# Mutating a minibinder against an anti-sigma F factor antagonist

The starting design was a helical minibinder of 94 residues, directed at the anti-sigma F factor antagonist from Proteinivoraceae. All structures here were predicted, and every binding outcome was inferred from them rather than measured.

Target sequence: MFVNLKYVDKFLIVQVKGELDHHTAEEIKNSVMKELEKEIAINLIIDFSGLKFMDSSGIGMILGRYKEVQKLGGKMAITGLNNTVEKIIKLSGIQKIIGVYKTAEEAIANLKEEK

Starting binder sequence: DEEEEEVERRERAEEGEGGNEYENVDRELREDIRRLLDDLSAFENQLEALLSRLERGNGDRFSRVRRMIRSYLIELIFAQAYLKRILEDLREPQ

This is the structural model for those sequences.
């Protein structure tokens, strides 16, 4: 499991590669929260394009990060979903509160317009 | 002696390693998992069809049932993902 983090303006972009389970969900949580505490970015984009597997911990990880980003007054999006994860997002209703886009660039453009 | 010859044949028969008793157990387990995946996929399709019909039913009439079905569908998708992982593990050399 690899997590790659980078900044674009006030956006923290988290690239997830490999498998997302309860162990790696905790690693993603800790990495994201460590960066958000630096107060460099308040907005979060999670890119799942490198994701190979996800269990129910992924739903909790996404919702947990959303709650924390809301506390900061920031916005959140997810990108790069495969068909299986996209179905889970729709069934769980996450797309009603978290924007879903194909790429981080698309997500940034849309989230900047929301103000 | 016959067991050794059988093992050698299976190694030559492109199944890779083995032909011993563990290989036979792994083969049977793989077949069972594939059969189970077929059944879960069929069940998922049935639940999706039911959900679609209930979504055409207006308003809040079936809202609790729809939520329950979505939860079951999510669990079915995760269960299939785990079974596919086990199937992949059974293919890898030990």
């Amino acid at each position: 499991m690899f997590v790659n983090l980078k900044y674009v303006d006030k956006f923290l972009i988290v690239q997830v590669k490999g498998e997302l389970d309860h162990h790696t969900a905790e690693e993603i949580k800790n990495s994201v929260m460590k960066e958000l505490e630096k107060e460099i970015a308040i907005n979060l984009i999670i890119d799942f394009s490198g994701l190979k597997f996800m269990d129910s911990s992924g739903i909790g990880m996404i919702l947990g990060r959303y709650k924390e980003v809301q506390k900061l007054g920031g916005k959140m999006a997810i990108t790069g979903l495969n068909n299986t994860v996209e179905k889970i997002i729709k069934l769980s209703g996450i797309q009603k509160i978290i924007g879903v886009y194909k790429t981080a660039e698309e997500a940034i453009a849309n989230l900047k317009e929301e103000k | 002696d016959e067991e050794e010859e059988e093992v050698e044949r299976r190694e030559r028969a492109e199944e890779g390693e083995g032909g011993n008793e563990y290989e036979n157990v792994d083969r049977e387990l793989r077949e069972d998992i594939r059969r189970l995946l077929d059944d879960l996929s069929a069940f998922e399709n049935q639940l999706e069809a039911l959900l679609s019909r209930l979504e055409r039913g207006n308003g809040d009439r079936f809202s609790r049932v729809r939520r329950m079905i979505r939860s079951y569908l999510i669990e079915l998708i995760f269960a299939q993902a785990y079974l596919k992982r086990i199937l992949e593990d059974l293919r890898e050399p030990q």

The binder lay against the target mainly through helix 3. Its R70, L73 and I74 rested on target L91, with I74 also reaching S92, while I77 lay against target K87 and I88. Binder F78 nestled among target M54, D55, S56, I59 and I88. Further along, binder A81, Y82 and R85 gathered around target F53, with Y82 hydrogen-bonded to target D55 and R85 forming a salt bridge to target E19. From helix 2, binder E44 and E48 both paired with target K87.

Each mutant was compared with the baseline, the best design up to that point, which at first was the starting design.

## The aromatic patch and the outlying surface

Think of E48R, F78I and Y82G together as a large downgrade to predicted binding. The mutant could not be placed reliably on the target, so its contacts were unknown. Arginine brought a positive charge where glutamate had paired with target K87, isoleucine replaced the ring at 78, and glycine removed the side chain that had met target F53 and D55. Any of these could have contributed.

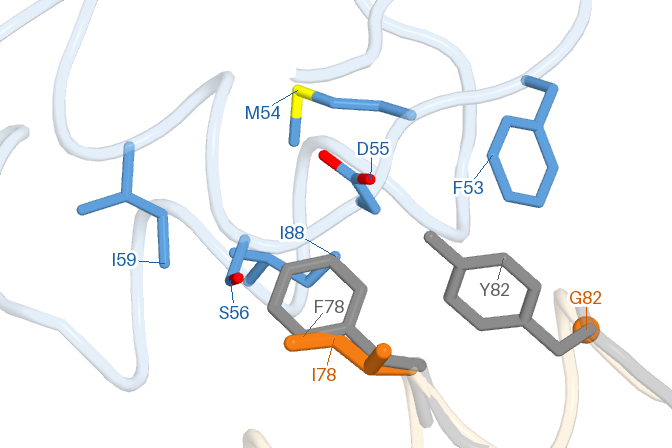
F78I and Y82G overlaid on the earlier pose near target F53, D55 and I88, with old side chains gray, new ones orange and target residues blue. The close-ups each come from a single predicted structure, whose polar contacts are dashed; the text follows the consensus of the predictions, so the two can differ.

When R27A was modeled, the stability of the complex was essentially unaffected. Neither arginine nor alanine at this helix 2 position made lasting contact with the target, which probably explains the indifference. The mutation was not kept.

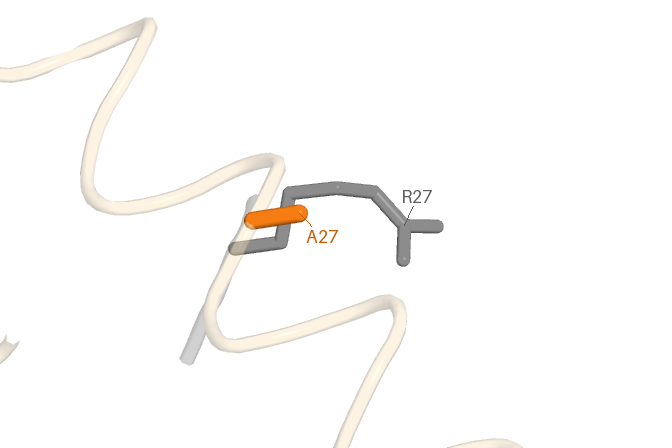
R27A, with no target residue near enough to be drawn.

With E44K, F78S and Y82W, the binder was predicted to grip the target far worse, and no dependable pose emerged. Lysine reversed a charge that had complemented target K87, and serine left little to fill the space around target I59 and I88. Tryptophan kept position 82 aromatic but lacked the hydroxyl suited to bonding with target D55.

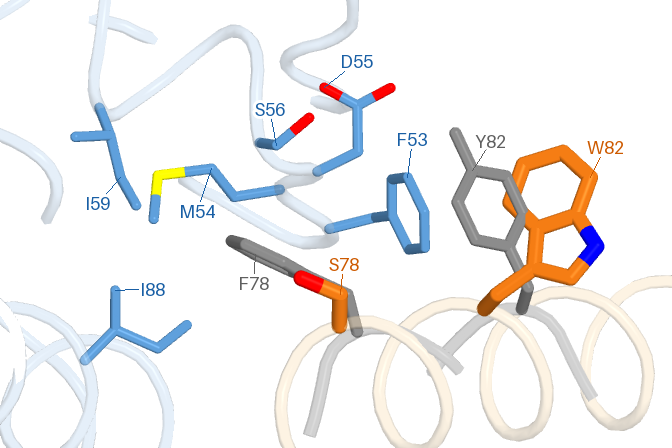
F78S and Y82W overlaid on the earlier pose, near target F53, D55, I59 and I88.

The variant carrying F78L, A81L and R85K was expected to bind much less strongly than the baseline. Its position on the target was uncertain. The chemistry looked mild, since 78 and 81 stayed nonpolar and 85 kept the positive charge that had paired with target E19. Yet all three side chains changed shape at once, and their effects could not be separated.

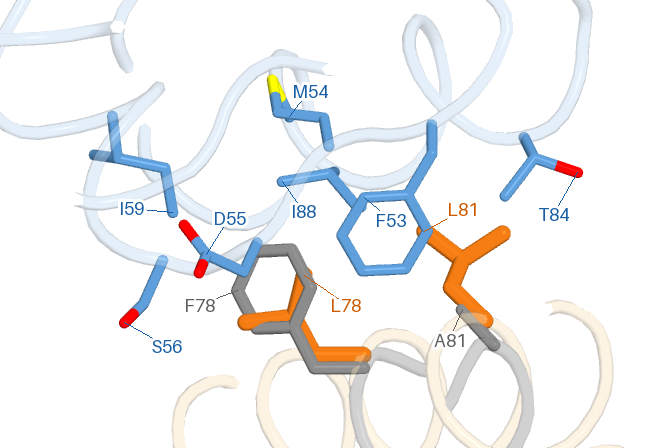
F78L and A81L near target F53, M54, T84 and I88.

The E28N, E75V and F78L variant showed greatly reduced binding in the prediction, again without a settled pose. Binder E28 and E75 had made no persistent target contacts. Suspicion therefore fell on losing the F78 ring, although indirect effects of the other mutations remained possible.

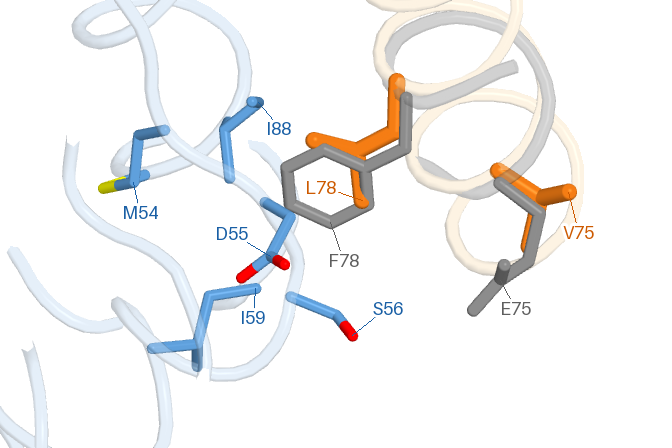
F78L and E75V, with target M54, D55, S56, I59 and I88.

The E2Y form of the binder gripped the modeled target about as tightly as the baseline. This helix 1 position stayed out of the interface as either glutamate or tyrosine, so the added ring apparently had no partner. It was not retained.

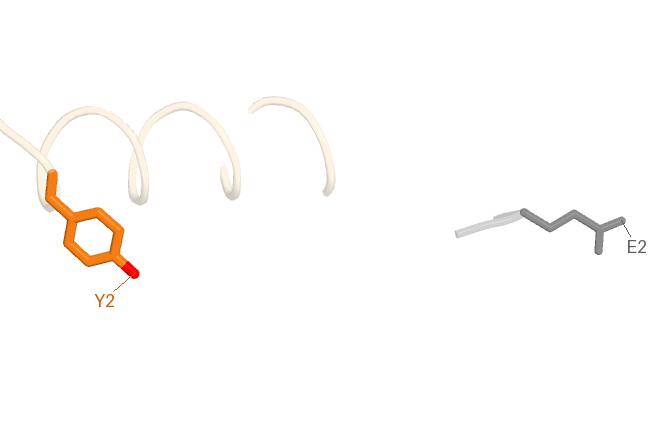
E2Y, with the old binder overlaid on the new pose and no target residue close enough to show.

## The nonpolar stretch from target I59 to L91

Think of L51P, I77K and F78L as a severe setback for computed binding. No trustworthy pose was found. Binder L51 had only grazed target L91, but proline can disrupt a helix. Lysine at 77 put a positive charge where isoleucine had lain against target I88 and the likewise positive K87. Both were plausible liabilities alongside the change at 78.

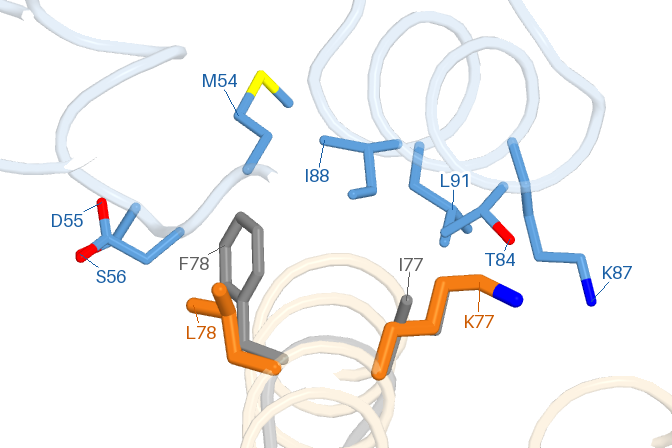
F78L and I77K overlaid on the earlier pose, near target M54, K87, I88 and L91.

When F78M, Y82N and R85Q were modeled, the complex was strongly destabilized and its arrangement became unclear. Methionine is nonpolar but lacks a flat, rigid face. Asparagine offered less surface than tyrosine for covering target F53, and neutral glutamine could not preserve the salt bridge to target E19.

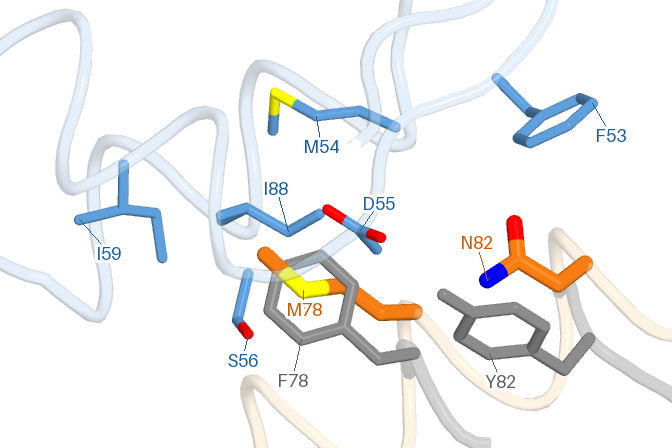
F78M and Y82N near target F53, M54, D55 and I88.

With L51M, F78E and Y82N, the expected grip on the target was far weaker, and the binder had no well-defined placement. Methionine was a modest change beside target L91. Glutamate, however, introduced a negative charge where F78 had touched nonpolar side chains and the acidic target D55, while asparagine removed the neighboring ring. That mismatch was a likely contributor, though it was not isolated.

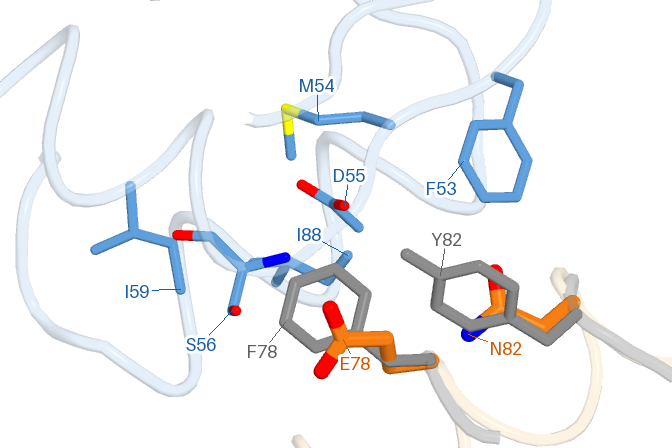
F78E and Y82N overlaid on the earlier pose, near target F53, D55, I59 and I88.

The L73F variant was predicted to bind much less strongly than the baseline. Leucine had rested on target L91, and phenylalanine kept that contact while also reaching target K87. The contacts alone did not explain the loss. The larger ring may have crowded the site, a reminder that touching more of a target need not mean fitting it better.

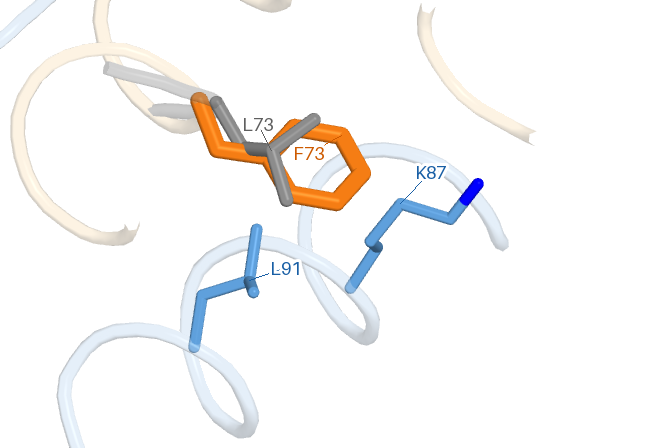
L73F beside target K87 and L91.

The F78L variant showed sharply reduced computed binding and no reliable pose. Here the mutation stood alone, so it could have accounted for the earlier losses that included it. Leucine preserved nonpolar character, suggesting that the site formed by target M54, D55, S56, I59 and I88 also needed the size and flat shape of phenylalanine.

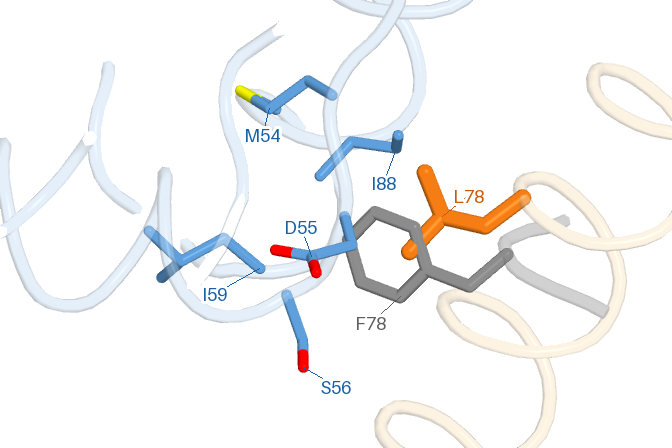
F78L among target M54, D55, S56, I59 and I88.

The E44S, L51N and R70L form was predicted to hold the target far less tightly. Serine lost the salt bridge to target K87, and asparagine lost the light touch on L91. Leucine at 70 still met target L91 and added S92. Elsewhere, binder I74 traded target L91 and S92 for I88, binder E75 gained a hydrogen bond to target S56, and binder A81 left target F53. Helix 3 seemed to have shifted into a poorer fit, though no single mutation could be blamed.

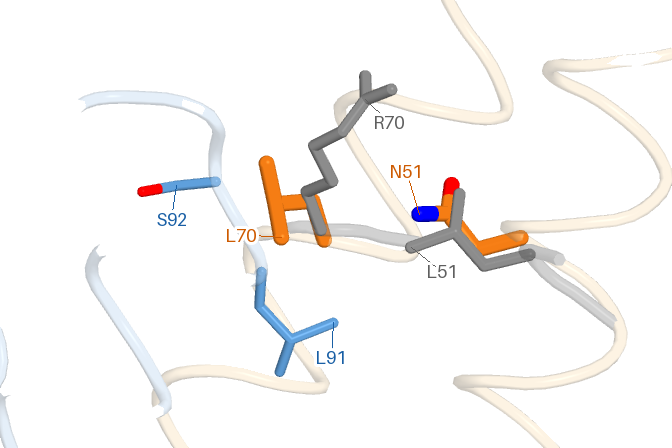
R70L and L51N near target L91 and S92, with the old binder overlaid on the new pose.

Think of F78N as a major downgrade to modeled binding. Small, polar asparagine gave no dependable pose, presumably because it could not replace the ring's packing against target M54, I59 and I88. The starting design remained the baseline.

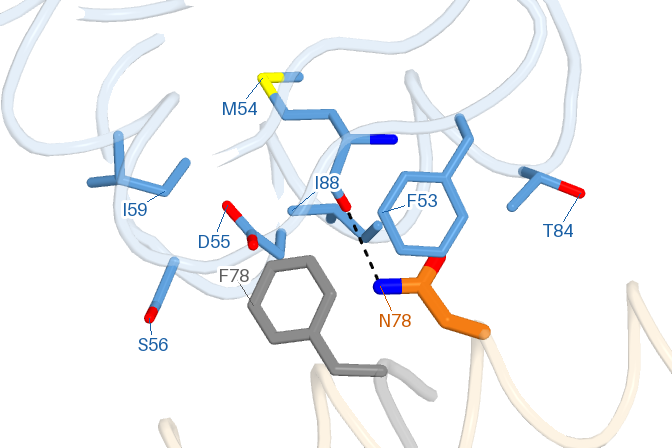
F78N near target F53, M54, I59, T84 and I88.

## The charged flanks at target K87 and E19

When E48D was modeled, the complex was stabilized. Aspartate kept the salt bridge that glutamate had made with target K87, so the contacts did not reveal the reason. Its shorter side chain may have held the charge in place with less flexibility to lose. E48D was carried forward into the new baseline.

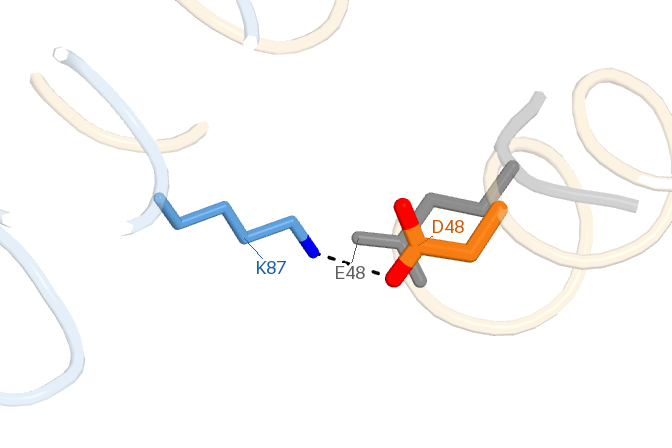
E48D beside target K87.

With R66S, A81L and R85K added, the binder was predicted to grip the target better. Position 66 had no lasting target contact before or after. Alanine at 81 had touched target F53, whereas leucine packed against T84, perhaps filling spare room. Lysine at 85 preserved both the salt bridge to target E19 and the contact with F53.

The gain belonged to the group, and all three mutations joined the baseline. A81L and R85K had earlier fared badly alongside F78L, which shows how one damaging mutation can obscure its companions.

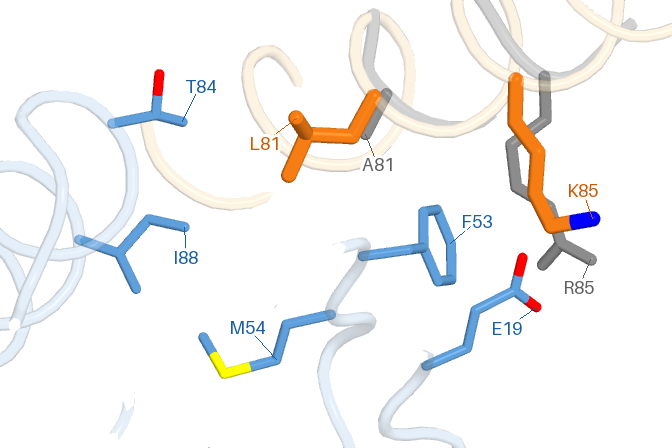
R85K and A81L near target E19, F53, M54, T84 and I88.

The variant adding E44Q, R70L and Y82K was expected to bind far less strongly than this baseline. Its pose was unresolved even though F78 was intact. Glutamine removed a charge that had paired with target K87, leucine shortened the side chain over target L91, and lysine replaced the ring that had met target F53 and D55. Their separate effects were unknown, and none was kept.

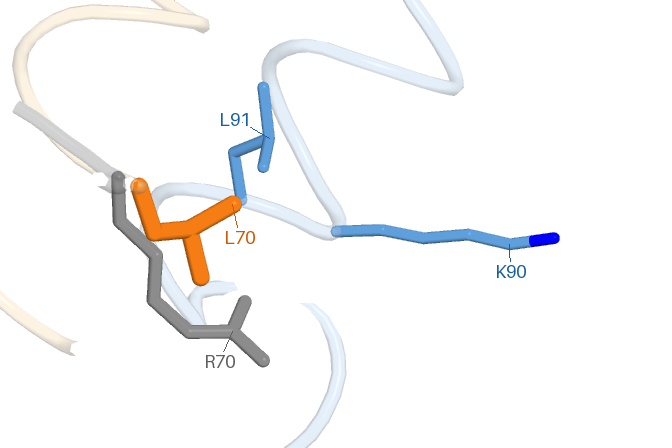
R70L overlaid on the earlier pose, near target K90 and L91.

## The binding face as a whole

The best design overall carried E48D, R66S, A81L and R85K. It was predicted to bind better than the starting design, with a confidently modeled interface.

Final binder sequence: DEEEEEVERRERAEEGEGGNEYENVDRELREDIRRLLDDLSAFENQLDALLSRLERGNGDRFSRVSRMIRSYLIELIFAQLYLKKILEDLREPQ

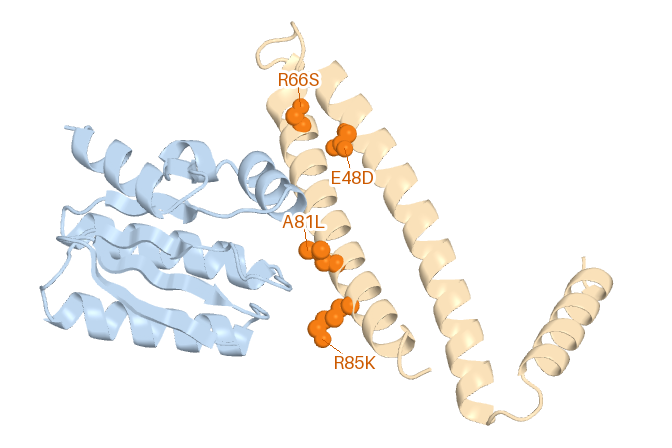
The final complex, with the target pale blue, the binder pale orange and side chains that differ from the start as orange spheres.

The predictions favored a binder whose helix 3 placed phenylalanine at 78, against target M54, D55, S56, I59 and I88. Every mutant that replaced it fared far worse, and leucine or asparagine alone was enough. They also favored leucine over phenylalanine at 73, within the stretch where binder R70, L73, I74 and I77 covered target K87, I88, L91 and S92.

Around that core, the preferred design offered acidic side chains to target K87, with glutamate at 44 and aspartate at 48. It kept tyrosine at 82 for target F53 and D55, and combined leucine at 81 for T84 with a positive lysine at 85 for E19. Apart from E48D, these surrounding choices were tested only in combinations.

The computed results argued most firmly against losing the ring at 78 or adding one at 73, and more tentatively against removing the tyrosine or neutralizing or reversing the paired charges. Mutations at positions 2 and 27, away from the interface, offered no predicted benefit.